# Binder design review: a TfoX N-terminal domain target

The starting design was a helical minibinder of 85 residues, modeled with its first and third helices against a TfoX N-terminal domain-containing protein from Magnetospirillum.

Target sequence: MSRKPKGPSSEDQAAAGLAHELFSDLGPIRMRRMFGGAGLYCGELFFAIILDGVLYLKGDGDSADDYRAAGSEAFTWHNPKTGKDVTMNFFTLPEDAVDDADRALDWGRVALAAAMRAGMRNGGR

Starting design: SEEEEEELKEQIKALIKFIRTGLKELREEFEDNEFKLIKIQRLSKRLDEIIRKFEAGEASLEEIFEMLIKLLRGIMKVYDSAPSQ

Computed backbone of the complex, before any changes:
């Protein structure tokens, strides 16, 4: 299987388009290459990532249960020894955001809050 | 089991590739940011050490996996604290 990297895949472009549609009212969204996909920033806040055509919103310990209750799946690395997944605290778009623009923005704000908490913990100072 | 060990090796290889891609893109993104480049260089040296241990069999596969997860979290901290422009 041959790969010719030159820009984002068509699936990544579709996910980027969806992110702009759902979240542009939060503020201007900037995209940067990240892990072969794209990281999404609103201002300085890294709040979402696109990997293999899938849009994930940033979470943390405070928001993870809310994402899961809303039907989101976490981006994880499986640990077969423990049988458990190690989360990177990114979650697929919640089910209630698909057809409800106000709910999508609410989830965008959840992601921004998680990004803000992460920036404070990781010593932007 | 042998199945669990083989699965863990595949997870390790995938995680190394994911991290390597991320570090390459981070260096390109932040080539004019001295503080970020110092952090990125440290993370890159750590990846090289983990890969050497993995290839030499000098640590258990579980230890290698956990080192790589910790490294990935360190990489995510660089993204969390960086201006996008």
């Amino acid at each position: 299987m041959s790969r010719k990297p030159k820009g984002p895949s068509s699936e990544d472009q579709a996910a980027a388009g969806l992110a702009h549609e759902l979240f542009s009212d939060l503020g201007p969204i900037r995209m940067r290459r990240m892990f072969g996909g794209a990281g999404l920033y609103c201002g300085e806040l890294f709040f979402a990532i696109i990997l293999d055509g899938v849009l994930y919103l940033k979470g943390d310990g405070d928001s993870a249960d809310d994402y899961r209750a809303a039907g989101s799946e976490a981006f994880t690395w499986h640990n077969p020894k423990t049988g458990k997944d190690v989360t990177m605290n990114f979650f697929t778009l919640p089910e209630d955001a698909v057809d409800d623009a106000d709910r999508a923005l609410d989830w965008g704000r959840v992601a921004l809050a998680a990004a803000m908490r992460a920036g404070m913990r990781n010593g932007g100072r | 089991s042998e199945e669990e060990e083989e699965e863990l090796k595949e997870q390790i290889k995938a995680l190394i590739k994911f991290i390597r891609t991320g570090l390459k893109e981070l260096r390109e993104e932040f080539e004019d940011n001295e503080f970020k480049l110092i952090k990125i260089q440290r993370l890159s040296k750590r990846l090289d050490e983990i890969i050497r241990k993995f290839e030499a069999g000098e640590a258990s596969l579980e230890e290698i996996f956990e080192m790589l997860i910790k490294l990935l979290r360190g990489i995510m901290k660089v993204y969390d604290s960086a201006p996008s422009q």

Helix 1 ran from the target's Pro80, past Trp77 and Phe35, to Arg32 and Arg33. Helix 3 shared the target's Trp77 and Phe35 and also reached Phe46, Val86, Met88 and Phe90, leaving a short tail beside the target's Glu44. All structures and binding effects here were computed, and none has been tested by experiment. Each mutant was built on the best design so far, called the baseline.

1. Glutamate 7 went to threonine and glutamate 62 to aspartate. The former rested on target Pro80, and the latter grazed target Lys81. Predicted affinity stayed about the same, and neither swap was kept. Thr7 held the same contact and Asp62 hydrogen-bonded to target Asn79, with no evident net benefit.

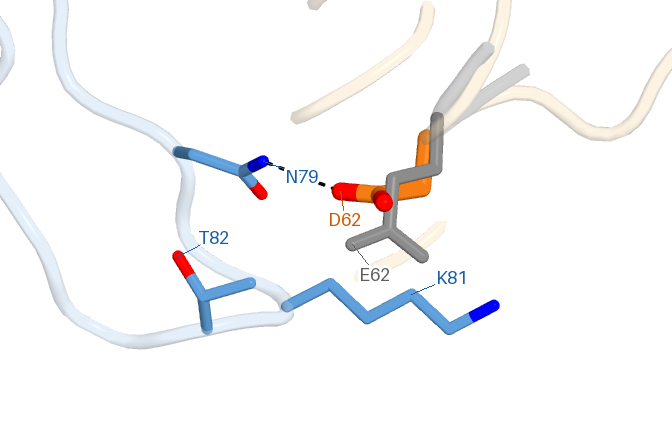
Glutamate 62 to aspartate near target Asn79 and Lys81, with the old side chain gray, the new one orange and target residues blue. In every panel, a dashed line is a polar contact in that particular model; some don't hold up in repeat predictions, and the text doesn't count them.

2. In the tail, serine 84 went to proline and glutamine 85 to phenylalanine. Ser84 had brushed target Arg32, while Gln85 had no steady partner. The pair was worth a look because it improved predicted binding, and it entered the baseline. Pro84 lay against target Arg30, Arg32 and Tyr41, and Phe85 against Arg30. A stiffer tail with more nonpolar surface probably suited these long side chains.

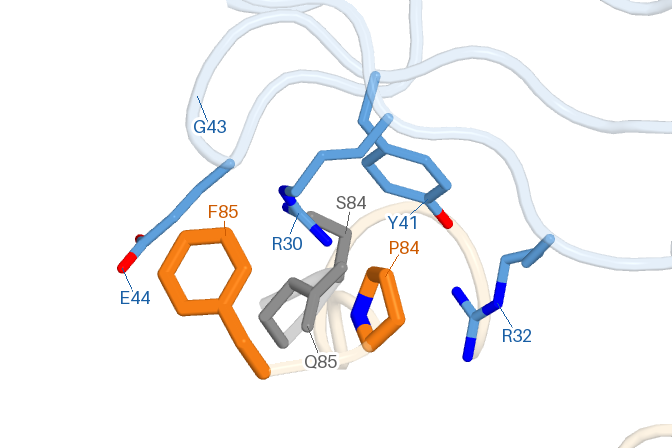
Serine 84 to proline and glutamine 85 to phenylalanine, with target Arg30, Arg32 and Tyr41.

3. In helix 1, glutamine 11 and glutamate 25 both went to asparagine. Gln11 had skimmed target Trp77, His78 and Pro80; Glu25 had lain along target Arg33 to Phe35, hydrogen-bonding to the backbone of the Met34 to Gly36 loop. Modeled binding came out weaker than the baseline's. Asn11 bonded to the target's His78 backbone, and Asn25 still bonded to Phe35 and Gly36. Losing the negative charge beside target Arg33 may have been the cost.

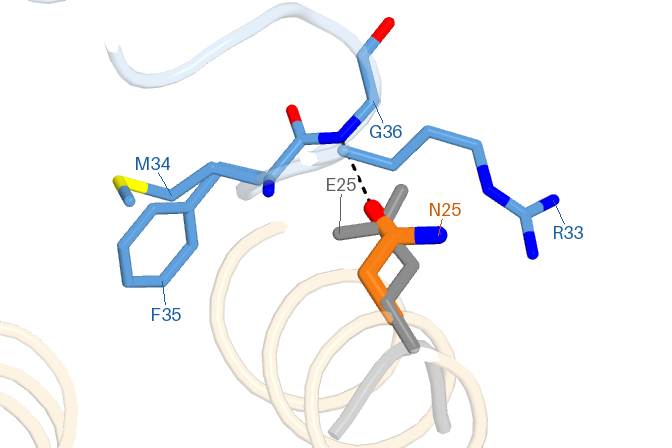
Glutamate 25 to asparagine, beside target Arg33 to Gly36.

4. Threonine 21, which touched target Phe35, went to methionine, and glutamate 25, bonded to the same loop, went to tryptophan. In simulations of the complex, predicted binding was less favorable than the baseline's. Both new side chains touched the loop, but position 25 lost its hydrogen bonds, suggesting that bulk could not replace them.

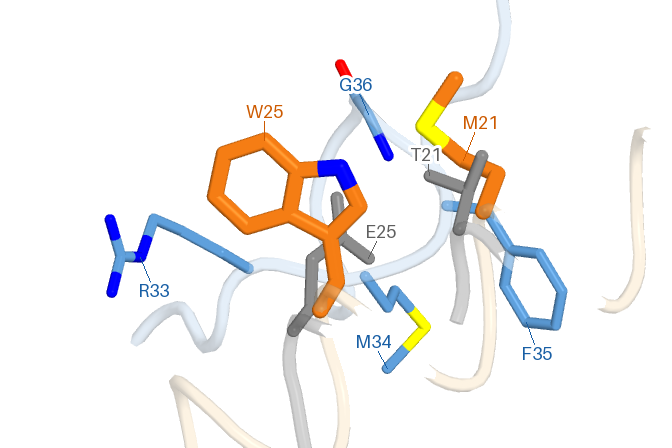
Threonine 21 to methionine and glutamate 25 to tryptophan, with target Arg33 to Gly36.

5. Leucine 15 in helix 1 went to methionine, and isoleucine 69 in helix 3 to glycine. Both had touched target Trp77, and Ile69 also Val86. Predicted affinity rose, and both swaps joined the baseline. Met15 reached target Trp77 and Val86, Gly69 kept only a faint contact, and binder Gln11 gained a bond to the target's His78 backbone. Flexible methionine may have used space vacated by isoleucine, though neither swap was tested alone.

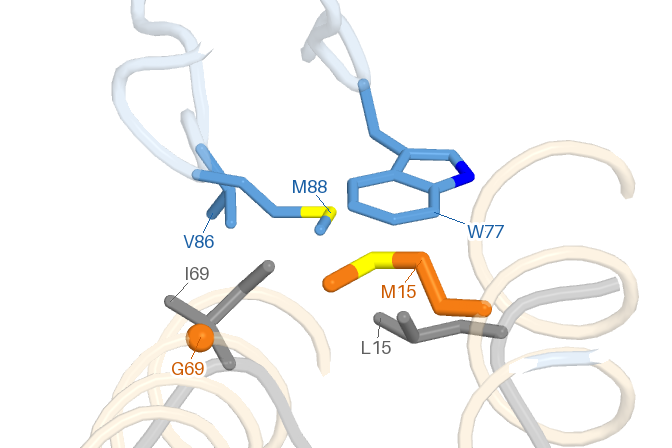
Leucine 15 to methionine and isoleucine 69 to glycine, with target Trp77, Val86 and Met88.

6. Glutamate 4, against target Pro80 and Lys81, went to leucine, and glutamine 11, against target Trp77 and bonded to His78, went to threonine. The pair was of interest for leaving predicted binding essentially unmoved, and the baseline stood. Leu4 kept the Pro80 contact and Thr11 the Trp77 contact. The lost His78 bond appeared dispensable.

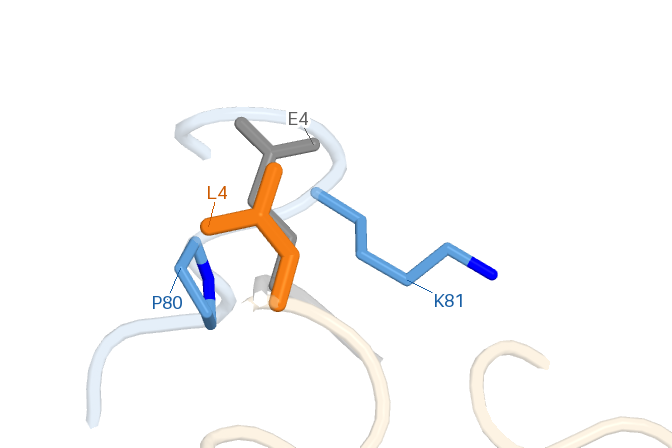
Glutamate 4 to leucine, beside target Pro80 and Lys81.

7. Glycine 22, which grazed target Phe35, went to proline, and glutamate 29, salt-bridged to target Arg32, went to arginine. Computed binding came out weaker than the baseline's. Pro22 met Phe35, but binder Glu25 and Ile75 lost it. Arg29 bonded to the target's Arg33 backbone while placing positive charge beside Arg32. Repulsion, proline's strain on helix 1, or both could have been responsible.

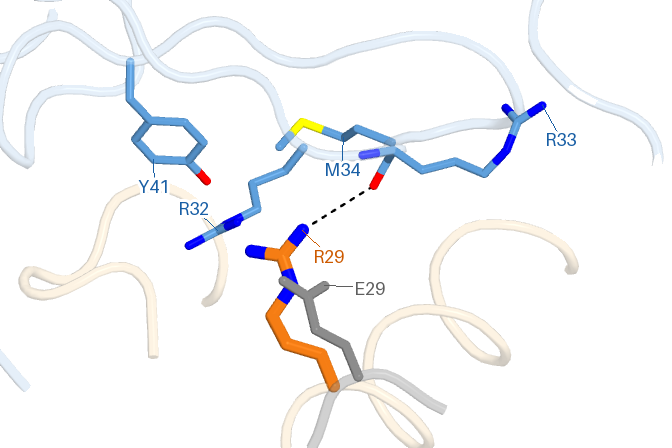
Glutamate 29 to arginine, near target Arg32 and Arg33.

8. In helix 3, phenylalanine 65 went to asparagine and lysine 77 to threonine. Phe65 had covered target Trp77, His78, Asn79 and Val86, and Lys77 had touched target Asn122. The mutant was predicted to bind far less favorably than the baseline. Thr77 kept its partner, but Asn65 only brushed Val86, and helix 1 lost contacts with target Pro80. Removing the ring probably undermined this whole end of the interface.

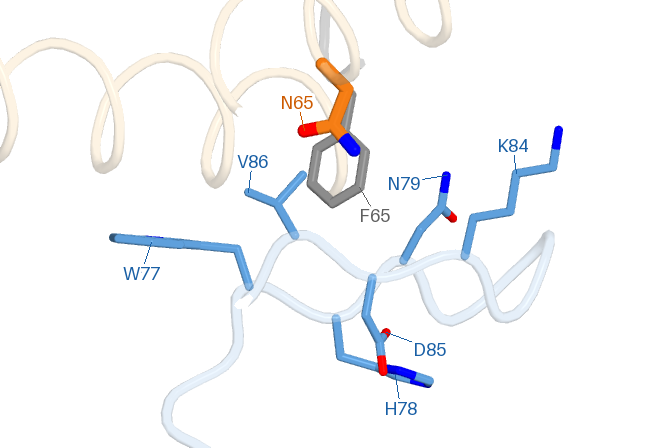
Phenylalanine 65 to asparagine, with target Trp77, His78, Asn79 and Val86.

9. Glutamate 25, bonded to the backbone of target Phe35 and Gly36, went to methionine, as did serine 81, which scarcely reached target Asn122. Predicted affinity fell sharply. Met81 touched target Asn122 and Gly123, while Met25 lay along the loop without hydrogen bonds. Leaving those backbone groups without their partner was the likelier cause.

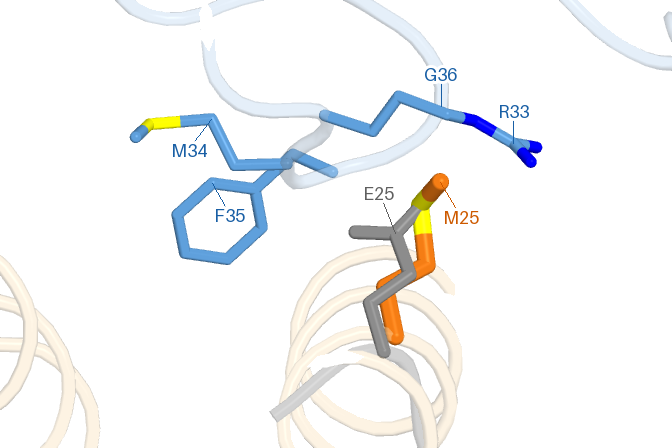
Glutamate 25 to methionine, beside target Arg33 to Gly36.

10. Glutamine 11, bonded to target His78, went to threonine, and glutamate 25, bonded to target Phe35 and Gly36, went to aspartate. This mutant merited a look because predicted binding hardly moved; it was not carried forward. Thr11 again gave up its bond, while Asp25 kept both loop bonds and formed a salt bridge with target Arg33. Set beside the asparagine in mutant 3, this suggested that charge mattered more than length.

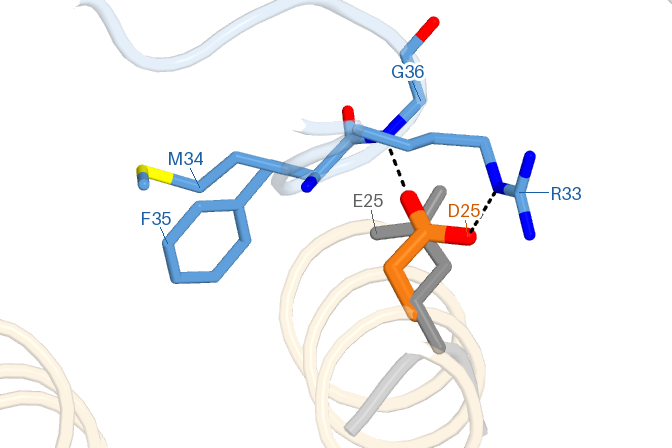
Glutamate 25 to aspartate, beside target Arg33 to Gly36.

11. Leucine 8, against target Asn79 and Pro80, went to histidine, and glutamine 11, at target Trp77 and His78, went to leucine. Modeled binding came out much weaker than the baseline's. His8 hydrogen-bonded to Asn79 but left Pro80, as did binder Glu4 and Glu7. Leu11 kept only Trp77. Since threonine had shed the His78 bond without apparent harm, lost packing around Pro80 seemed the better explanation.

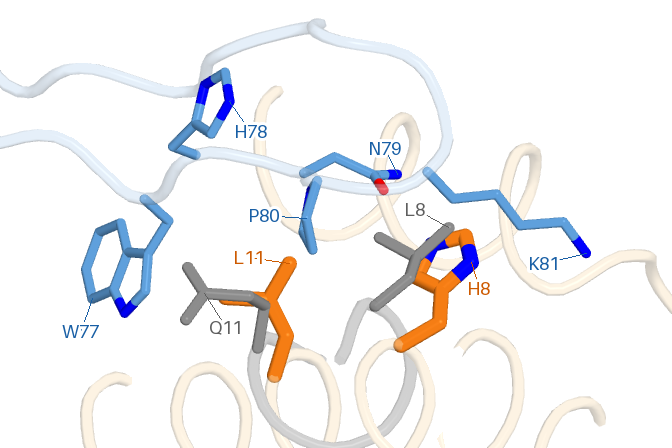
Leucine 8 to histidine and glutamine 11 to leucine, with target Trp77 to Lys81.

12. Proline 84, on target Arg32, went to threonine, and phenylalanine 85, on target Arg30 and Tyr41, went to tryptophan. In the modeled complex, the mutant was predicted to bind about as favorably as the baseline, which was retained. Thr84 had no lasting contact, but Trp85 kept both partners, so an aromatic final residue may have sufficed to seat the tail.

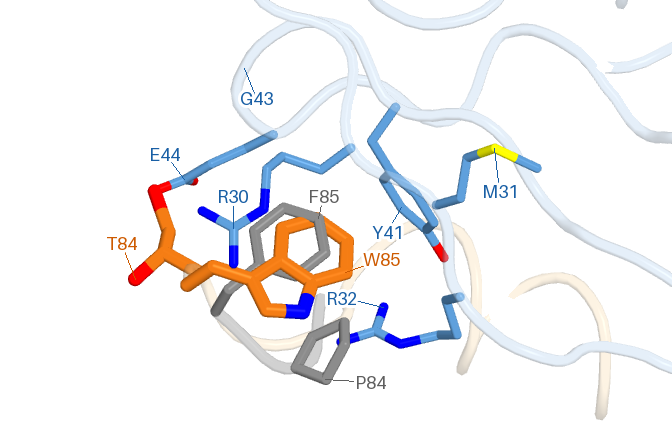
Proline 84 to threonine and phenylalanine 85 to tryptophan, with target Arg30, Arg32 and Tyr41.

13. Glycine 22 and isoleucine 75 both went to glutamate. Gly22 had grazed target Phe35, and Ile75 had pressed against it from helix 3. Predicted affinity dropped steeply. Glu22 touched Phe35 and bonded to its backbone, but Glu75 hardly reached it. Putting two charges around a hydrophobic ring probably cost more than the bond returned.

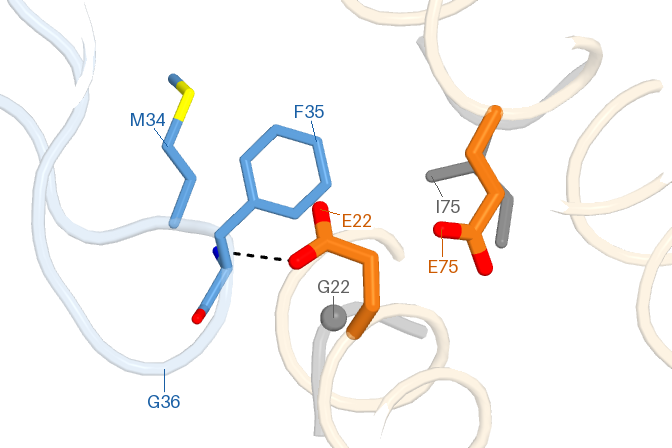
Glycine 22 and isoleucine 75 to glutamate, with target Met34, Phe35 and Gly36.

14. Glutamine 11, at target Trp77 and His78, went to valine, and tyrosine 79 to methionine. Tyr79 had touched target Arg32, Met34, Phe35 and Phe46, with a backbone bond to Tyr41. The pair was notable for leaving predicted binding about level, and was not kept. Val11 stayed on Trp77, and Met79 retained Met34, Phe35 and Phe46, suggesting that hydrophobic cover was position 79's main job.

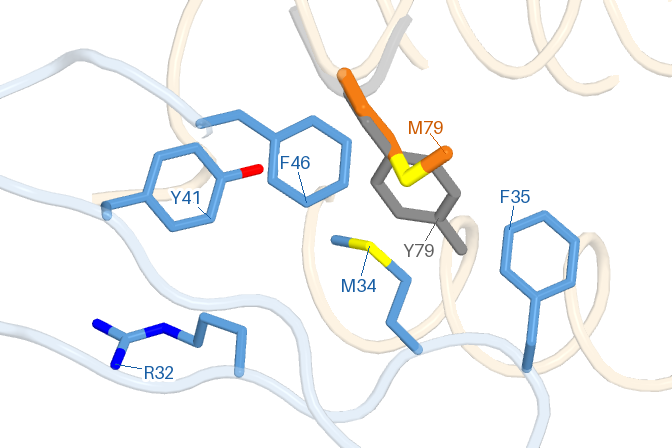
Tyrosine 79 to methionine, with target Met34, Phe35, Tyr41 and Phe46.

15. Alanine 14, at the edge of target Trp77, went to valine, and glutamate 25, bonded to target Phe35 and Gly36, went to alanine. Computed binding came out far weaker than the baseline's. Val14 found no steady partner, and Ala25 lost both bonds, again pointing to a need for the carboxylate.

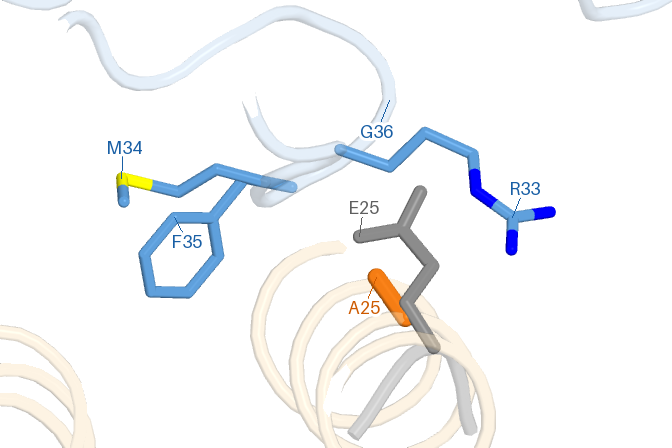
Glutamate 25 to alanine, beside target Arg33 to Gly36.

16. In helix 3, leucine 72 went to lysine and methionine 76 to isoleucine. Both had touched target Phe35 and Met88, with Leu72 also on Trp77 and Met76 on Phe46 and Phe90. The mutant was predicted to bind less favorably than the baseline. Ile76 kept the same partners, whereas Lys72 lost Phe35. A charge in this hydrophobic patch was the likely penalty.

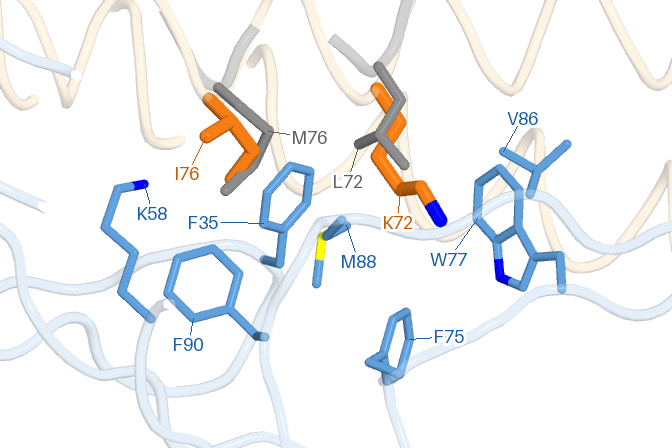
Leucine 72 to lysine and methionine 76 to isoleucine, with target Phe35, Trp77, Met88 and Phe90.

17. Glycine 22, just within reach of target Phe35, went to methionine, and proline 84, on target Arg32, went to threonine. Predicted affinity went down. Thr84 again had no steady contact, and Met22 met Phe35 while binder Leu72 and Ile75 lost it. Since Thr84 had been tolerated in mutant 12, crowding at position 22 seemed the more probable cause.

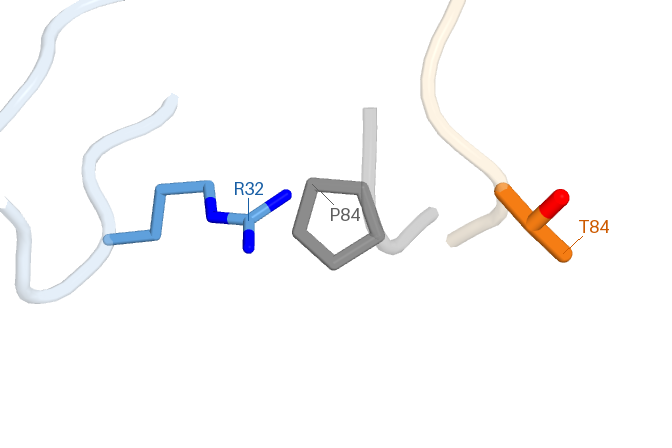
Proline 84 to threonine, beside target Arg32.

The best design by prediction was mutant 5, whose interface was modeled with confidence. It carried leucine 15 to methionine, isoleucine 69 to glycine, serine 84 to proline and glutamine 85 to phenylalanine.

Final design: SEEEEEELKEQIKAMIKFIRTGLKELREEFEDNEFKLIKIQRLSKRLDEIIRKFEAGEASLEEIFEMLGKLLRGIMKVYDSAPPF

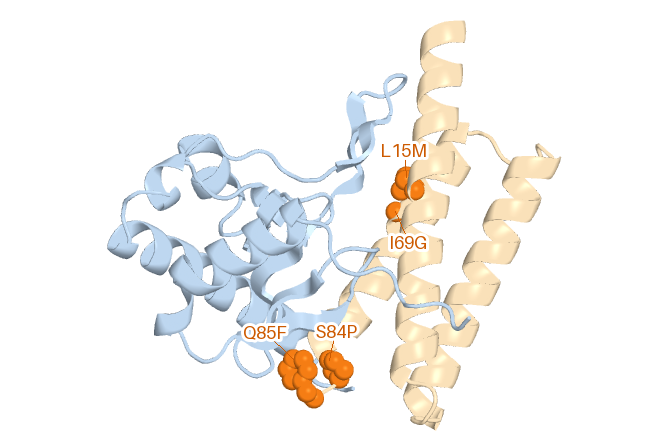
The final complex, with the target pale blue, the binder pale orange and side chains that differ from the start as orange spheres.

Because swaps came in pairs, the needs of single positions remained inferences. The predictions favored a hydrophobic binder face over target Phe35 and Trp77: an aromatic ring at 65, nonpolar side chains at 72, 75 and 76, tyrosine or methionine at 79, and Met15 paired with Gly69. Binder Phe18 spanned both target rings but was never varied. Around that core, they favored glutamate or aspartate at 25 for the target's loop backbone, leucine at 8 against target Pro80, and a tail with Pro84 and an aromatic residue at 85. Binder positions 4, 7, 11 and 62 looked more forgiving. The predictions argued against a neutral residue at 25, anything larger than glycine at 22, polar replacements at 8 or 65, charge at 72 or 75, and a positive side chain at 29 facing target Arg32.